Substitutions in a minibinder against inosose isomerase

The starting design is a 67-residue minibinder that lays its first helix across inosose isomerase from Pseudomonadota. Nothing was tested at the bench: all structures and effects on binding are model predictions.

Starting design: RRRRRYRFELFIMEREFAQLEAMLKRLEDSSNGGGSSSPDLERIRRQLEKLKKEMEEFKEEFEEEER

Target: MSETSILFALNHMACPTLSPIELIGAAKELGMGAVELRNDVKENSVIELETARAVKVAADDAGISVLSINALYPFNVWNEERRSQAEEMAEVAAAAGARGLVCCPLVDAEDNRTAAQRATDLRIALKDLKDILEKHSLHGYVEALGFPISTLRFKKEAIEAINDVGGNDVFGLVHDTFHHVGANDPDIYPQATGLVHVSAVIDKEIAFADMLDGHREFVGAGDRLNSISQVKSLIDGGYTGYISFEPFYAGLWDLQDPVSEIRKSMEYMAKTLEG

Here is the predicted structure of the unmutated complex.
Amino acid sequence: MSETSILFALNHMACPTLSPIELIGAAKELGMGAVELRNDVKENSVIELETARAVKVAADDAGISVLSINALYPFNVWNEERRSQAEEMAEVAAAAGARGLVCCPLVDAEDNRTAAQRATDLRIALKDLKDILEKHSLHGYVEALGFPISTLRFKKEAIEAINDVGGNDVFGLVHDTFHHVGANDPDIYPQATGLVHVSAVIDKEIAFADMLDGHREFVGAGDRLNSISQVKSLIDGGYTGYISFEPFYAGLWDLQDPVSEIRKSMEYMAKTLEG
Amino acid sequence: RRRRRYRFELFIMEREFAQLEAMLKRLEDSSNGGGSSSPDLERIRRQLEKLKKEMEEFKEEFEEEER
């Protein structure tokens, strides 16, 4: 058995056909310490208080932490609908015993806002969201998305907005290895990072600008994102949180034994990061 | 009774649709007017039509449940 000081977690998108209770069981079987839940995996989504309460019981019984619900989207288009969505998600997250919400920005080429307007709206969103999260003792994990048409691509912009609203005790970053490469973001922020998402892109031909979530597989050899290198840089810089598996490739959902394939990836990462 | 709220999935569908539209536009612009659709362009167009139809059906179903 590989021994590792790396804290691994399992995002529900890695196994979206499992119930959230089954996901907790899979994480325990893998020797992982945590899971992330989602609101976008159909009947397996955690969006009702009844489900959230069952999750909390199962997670407590298994000794598994619930890190987040993915995701409040689009969090940087702030209006009454978004506020209501955030309040609902916060209540569900608290009932599930989650540590926080992942917050994802609008991805839309038709967004007509200027850069200055987007920066203002981001601060409005964070200020209101801070109050909602504090009410429930939750964190917010802001995830810059590297897609060309994303309205928040760079971690520096997120950090500056968080600082401007006095939100450092509530908000941290998601460092997603796919989005870091997709944005060609020059910076990492180990001290401000609250959660890491990892996956791999193995397809040798696709241009980075054309990469979609569906290209994201389990971390392994041939990974064009160099996710291992990114994780090592974060850990060397002082990051002590979880490394959460978040592939989206649909071919993984048909596996008869997804736990075995996740274990291979986890062991690969643990071995390669040691040293 | 549990009522599934699929509004969050509609947001994700809208995001995917926007990404496919942007990809199609870029590929069409880069063709230099070569004249014929590539197999990639036709595949993306079909994906967009399928997704648009699914989104419309989802919206109708969601609106019926709200009444």

The early turns of the helix meet the target's Asn39 to Ile47 loop and the helix bearing Glu81 and Gln85. The middle crosses target Tyr73 and Val107, and the far end reaches Ile149, Asp210 and Leu212.

The first trial puts asparagine in place of both Arg7, which pairs with target Glu81, and Gln19, which rests against target Val107, Phe147 and Leu212. Engineered into the starting design, the substitutions are predicted to loosen binding sharply. No reliable pose emerges, perhaps because the shorter side chains cannot reach their partners.

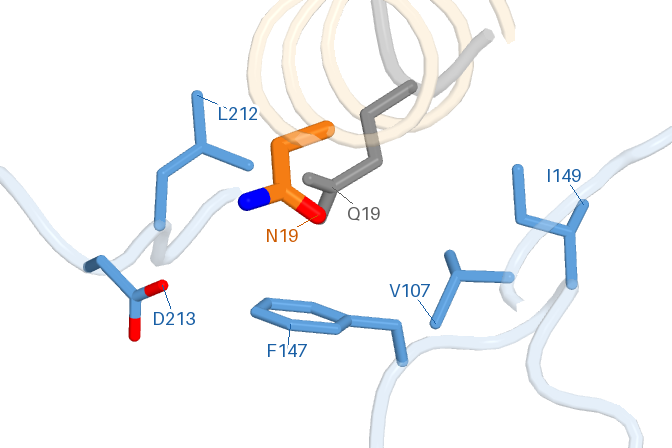
Asparagine in place of Gln19 near target Val107, Phe147 and Leu212, with the old side chain gray, the new one orange and target residues blue. Throughout, dashed lines are the polar contacts of just the one model drawn; the text counts only contacts that most of the models share.

Next come methionine in place of Arg5 and Ala22, threonine in place of Phe8, and tryptophan in place of Phe11. The originals touch target Ile47, Ile149, the pocket around Asn39 and Gln85, and Tyr73, respectively. Relative to the running best, this makes a far poorer predicted binder. Its placement is uncertain, and no single substitution can be blamed.

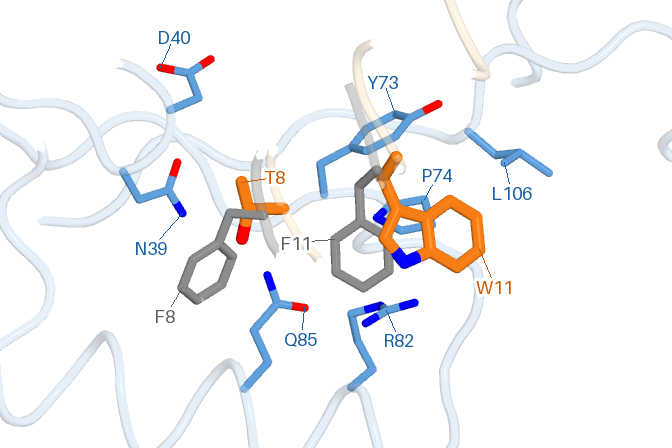
Threonine in place of Phe8 and tryptophan in place of Phe11, near target Asn39, Tyr73 and Gln85.

Glutamine in place of Glu9, which contacts target Asp40 and Lys42, is paired with valine in place of Ala22, beside target Ile149. When these are introduced, the modelled complex is much weaker. It has no dependable pose; branched valine may crowd Ile149 or destabilize the helix.

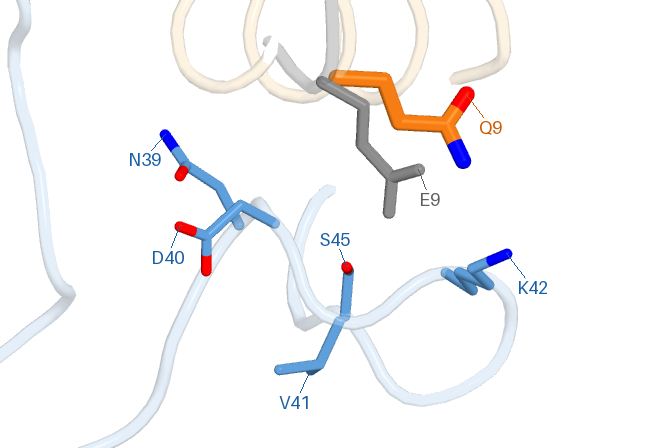
Glutamine in place of Glu9, overlaid on the earlier design's pose near target Asp40 and Lys42.

The fourth trial puts aspartate in place of Phe8, which lies against target Asn39, Ile47, Gln85 and Met89, and asparagine in place of Phe11, on target Tyr73. The variant's predicted grip is tighter than before, and it becomes the running best. Asp8 hydrogen-bonds to target Asn39 and Gln85, Asn11 bonds to the Tyr73 backbone, and binder Arg4 and Arg7 now engage target Glu88. Small polar residues apparently satisfy groups that the rings only covered.

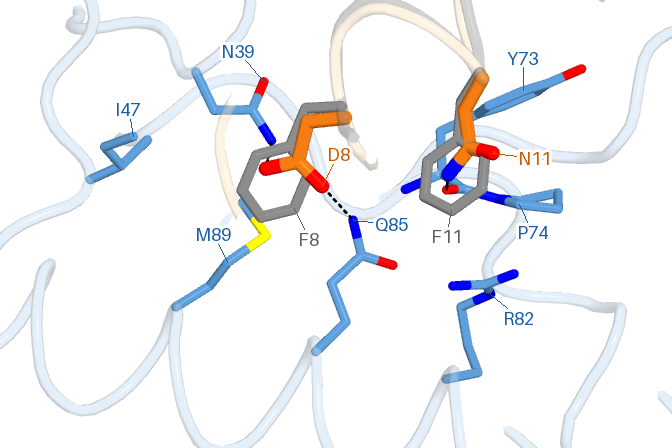
Aspartate in place of Phe8 and asparagine in place of Phe11, near target Asn39, Tyr73 and Gln85.

Tryptophan in place of that hydrogen-bonding Asp8 comes with phenylalanine in place of Leu27, which grazes target Asp210. Computed binding is far weaker than that of the running best. Trp8 spreads over the pocket without aspartate's hydrogen bonds, while Phe27 stays peripheral. Binder Arg7 loses its salt bridge and Asn11 its backbone bond, suggesting that the bulk displaces neighbors.

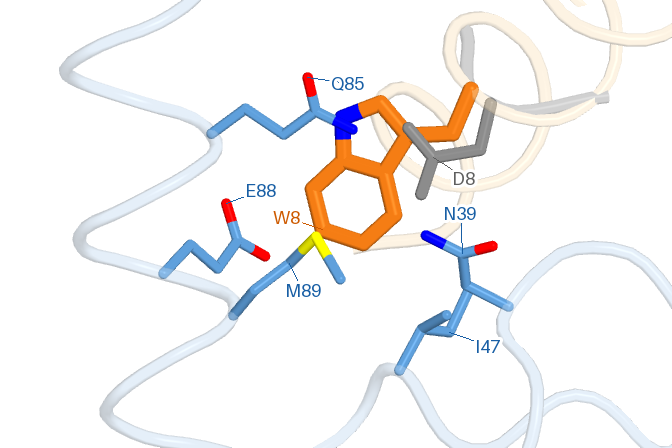
Tryptophan in place of Asp8, among target Asn39, Ile47, Gln85 and Met89.

The next trial puts proline in place of Arg5, which touches target Lys42 and Ile47 and pairs with Glu43, and lysine in place of Met23, on target Asp210 and Leu212. These substitutions are expected to loosen binding. Pro5 retains only Ile47, and Lys23 only Asp210. The lost charge pair, the lost hydrophobic contact or proline's distortion of the helix could be responsible.

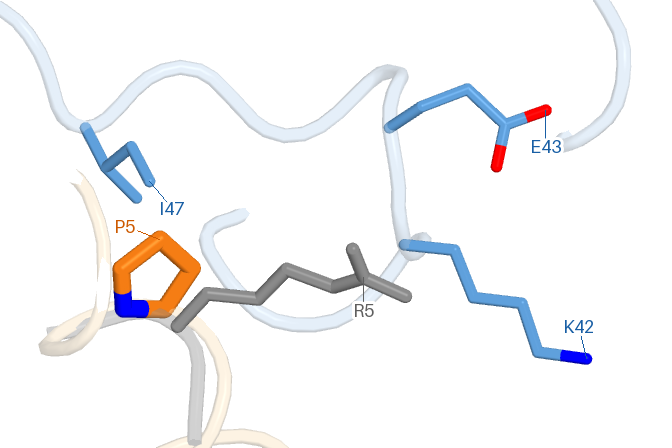
Proline in place of Arg5, near target Lys42, Glu43 and Ile47.

Tryptophan in place of Arg4, which pairs with target Glu88 and bonds to the Ile47 backbone, accompanies histidine in place of Met23, on target Asp210 and Leu212. The result is a poorer predicted binder. Trp4 keeps the backbone bond but forfeits the salt bridge, and His23 hydrogen-bonds to Asp210 but leaves Leu212. The new contacts seemingly do not repay those losses.

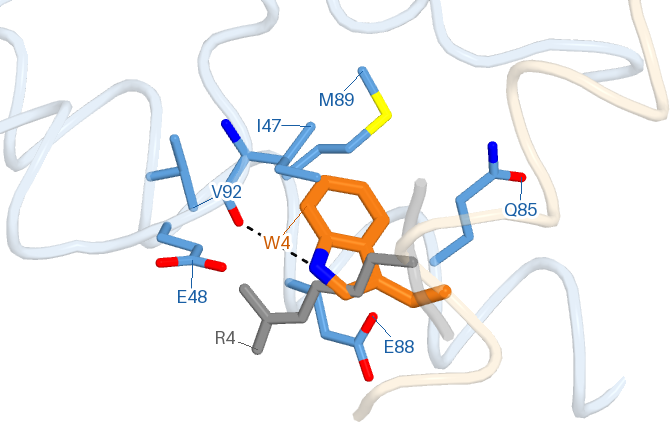
Tryptophan in place of Arg4, near target Ile47 and Glu88.

Glutamate in place of Arg7 and valine in place of Arg26 alter residues that form salt bridges with target Glu88 and Asp210, respectively. With both introduced, the computed complex is far weaker. No convincing pose remains, plausibly because positive charge disappears at both ends and Glu7 faces an acidic patch.

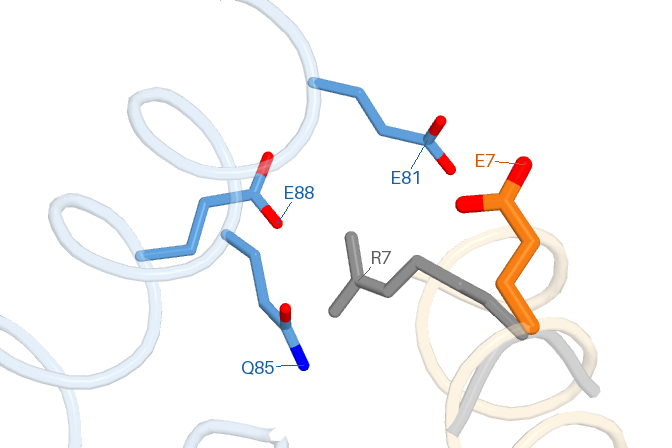
Glutamate in place of Arg7, near target Glu81, Gln85 and Glu88.

Glutamine in place of Arg7, the partner of target Gln85 and Glu88, is tried with methionine in place of Leu20, which brushes target Leu212. The modelled grip is looser than before. Gln7 only skims target Glu81, Met20 stays marginal, and binder Arg4 and Asn11 lose their backbone bonds. Position 7 probably needs its positive charge.

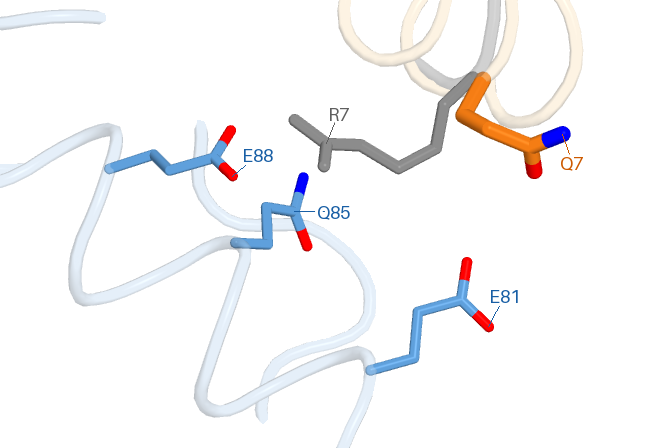
Glutamine in place of Arg7, near target Glu81, Gln85 and Glu88.

Glutamine in place of Glu9, which bonds to the backbone of target Lys42, returns with leucine in place of Met23, on target Asp210 and Leu212. Predicted binding is stronger than that of the running best, and both substitutions carry forward. Gln9 adds a bond to the target's Asp40 backbone, probably because its amide can donate hydrogen bonds. Leu23 keeps methionine's contacts, and binder Ile12 regains Asp40. The earlier setback with Gln9 may therefore reflect Val22 or the different background.

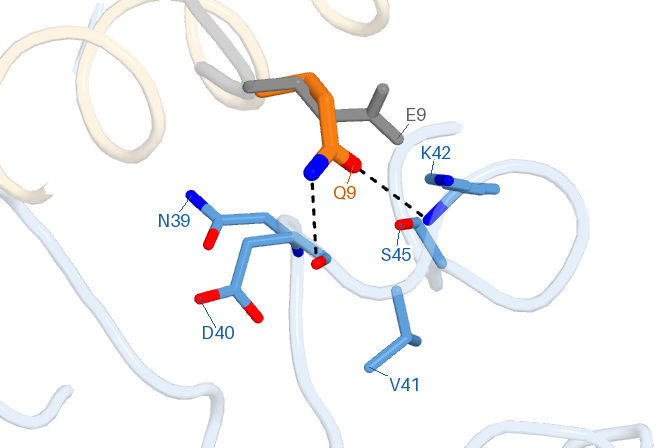
Glutamine in place of Glu9, beside target Asp40, Val41 and Lys42.

Next are asparagine in place of Asp8, bonded to target Asn39 and Gln85, and glutamate in place of Leu20, against target Leu212. The pair is predicted to loosen binding greatly. Asn8 keeps the Gln85 bond but loses the Asn39 bond, while Glu20 still touches Leu212. The pocket may prefer a carboxylate, or Glu20 may be repelled by nearby target aspartates.

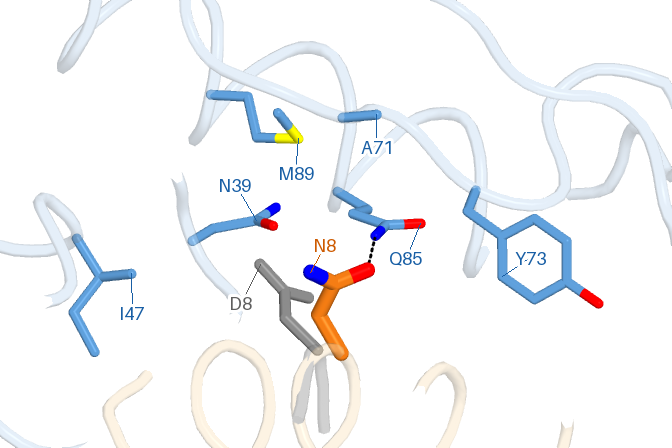
Asparagine in place of Asp8, near target Asn39 and Gln85.

Isoleucine then goes in place of Glu16 and of Leu48, in the binder's second helix; neither touches the target consistently. This makes a much poorer binder in the model. No settled pose is found, and the contacts do not explain why.

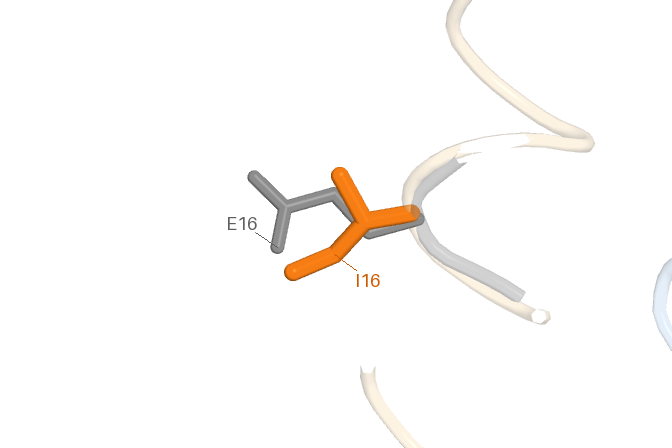
Isoleucine in place of Glu16, with no target residue close enough to be drawn.

Asparagine in place of Arg5, on target Ile47, joins tryptophan in place of Ala18, which grazes target Val107, Asp108 and Ile149. The predicted complex is weaker. Asn5 still touches Ile47, and Trp18 reaches Asp108 and Glu110. Lost positive charge or a large ring against acidic residues may account for the decline.

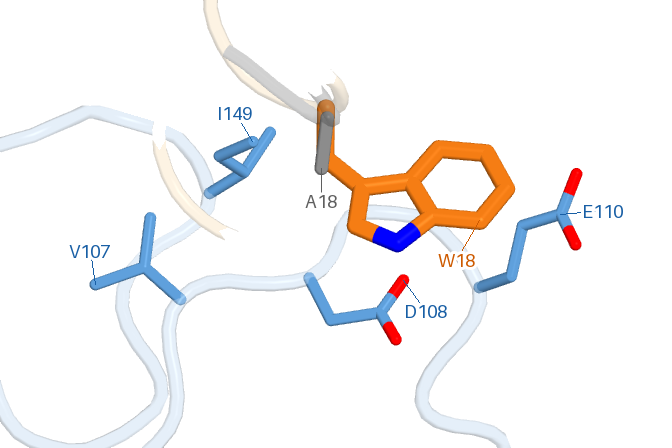
Tryptophan in place of Ala18, near target Val107, Asp108 and Glu110.

Another trial puts methionine in place of both the lightly engaged Ala18 and Arg15, which lies on target Tyr73 and Val107 and pairs with Asp213. The computed grip is about as tight as before, and the running best stands. Met15 keeps the packing without the salt bridge, and Met18 meets target Asp108. That bridge appears dispensable, unless Met18 compensates.

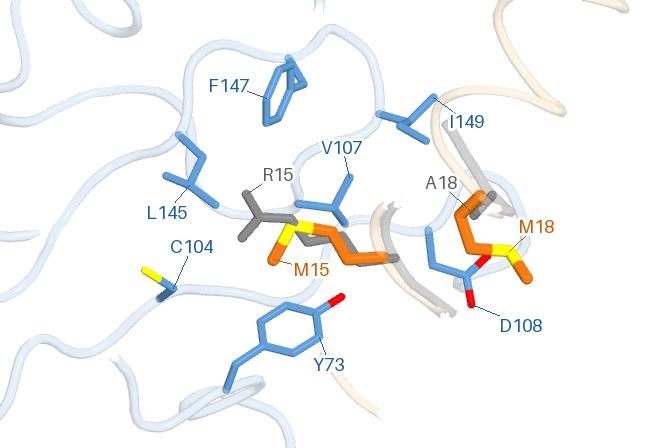
Methionine in place of Arg15 and Ala18, near target Tyr73, Val107 and Asp108.

Tyrosine in place of Arg15, with those same partners, comes with phenylalanine in place of Ile12, on target Asp40 and Tyr73. The trial also puts serine in place of Arg1, which brushes target Glu48, and methionine in place of Leu10, which has no steady contact. Modelled binding is stronger than that of the running best, and all four carry forward. Phe12 trades Tyr73 for target Met13 and Phe248, while Tyr15 adds Phe147 and hydrogen-bonds to Asp213. Ser1 and Met10 contact little or nothing. The rings probably fill this region better, despite small losses nearby, though neither is tested alone.

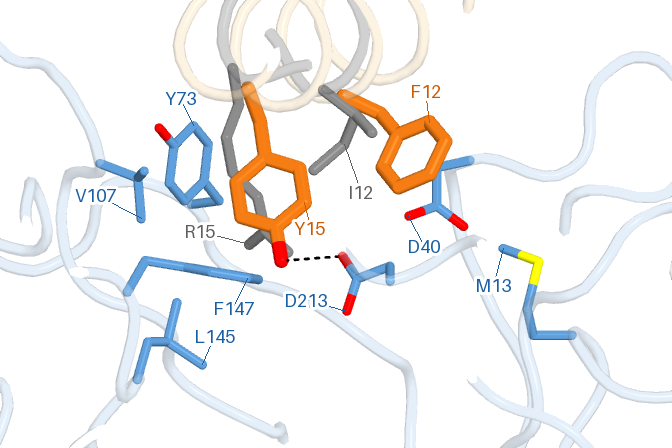
Tyrosine in place of Arg15 and phenylalanine in place of Ile12, near target Met13, Tyr73, Phe147 and Asp213.

Tyrosine in place of Leu20, at the edge of target Leu212, is combined with lysine in place of Arg26, which pairs with target Asp210 and bonds to the Ala209 backbone. The substitutions are predicted to preserve binding, and the running best is retained. Lys26 keeps the salt bridge without the backbone bond, and Tyr20 settles against Leu212. Charge may be what matters most at position 26.

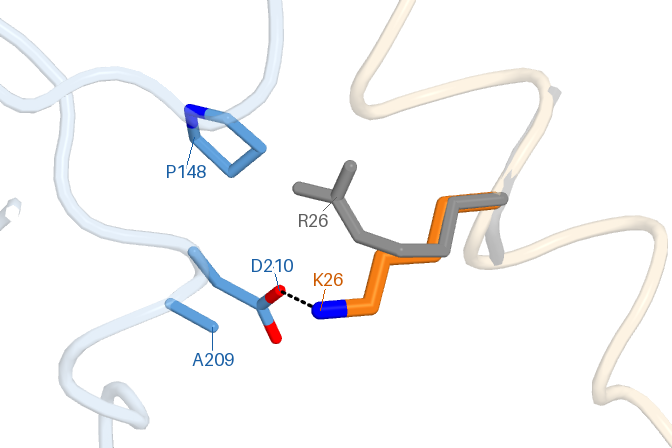
Lysine in place of Arg26, near target Ala209 and Asp210.

The best design overall is that of the fifteenth trial, carrying Ser1, Asp8, Gln9, Met10, Asn11, Phe12, Tyr15 and Leu23. It has a confidently modelled interface and is predicted to bind far better than the starting design.

Final design: SRRRRYRDQMNFMEYEFAQLEALLKRLEDSSNGGGSSSPDLERIRRQLEKLKKEMEEFKEEFEEEER

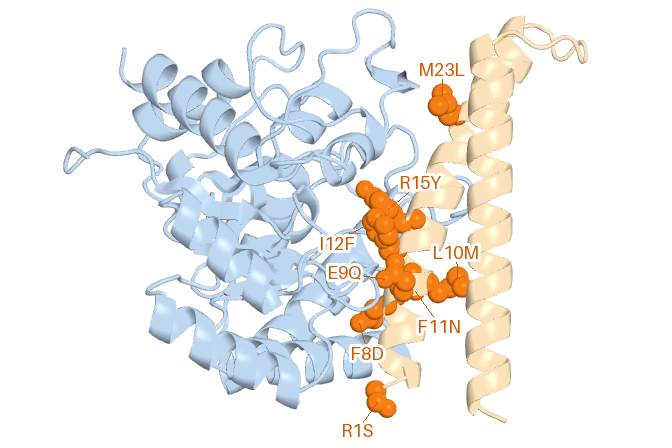
The final complex, with the target pale blue, the binder pale orange and side chains that differ from the start as orange spheres.

The predictions favor a helix with positive charge at both ends of the interface: Arg4 and Arg7 for target Glu88, Arg5 beside the Lys42 to Ile47 loop, and arginine or lysine at 26 for Asp210. Between them, they favor Asp8 for target Asn39 and Gln85, and the amides Gln9 and Asn11 for exposed backbone. Aromatic Phe12 and Tyr15 suit the region around target Phe248 and Phe147, with Gln19 against Val107, small Ala22 against Ile149 and hydrophobic Leu23 against Leu212. Although every trial combined substitutions, the predictions argue against bulk at 8 or 22, loss of charge at 7, polar residues at 23 and tryptophan at 4 or 18.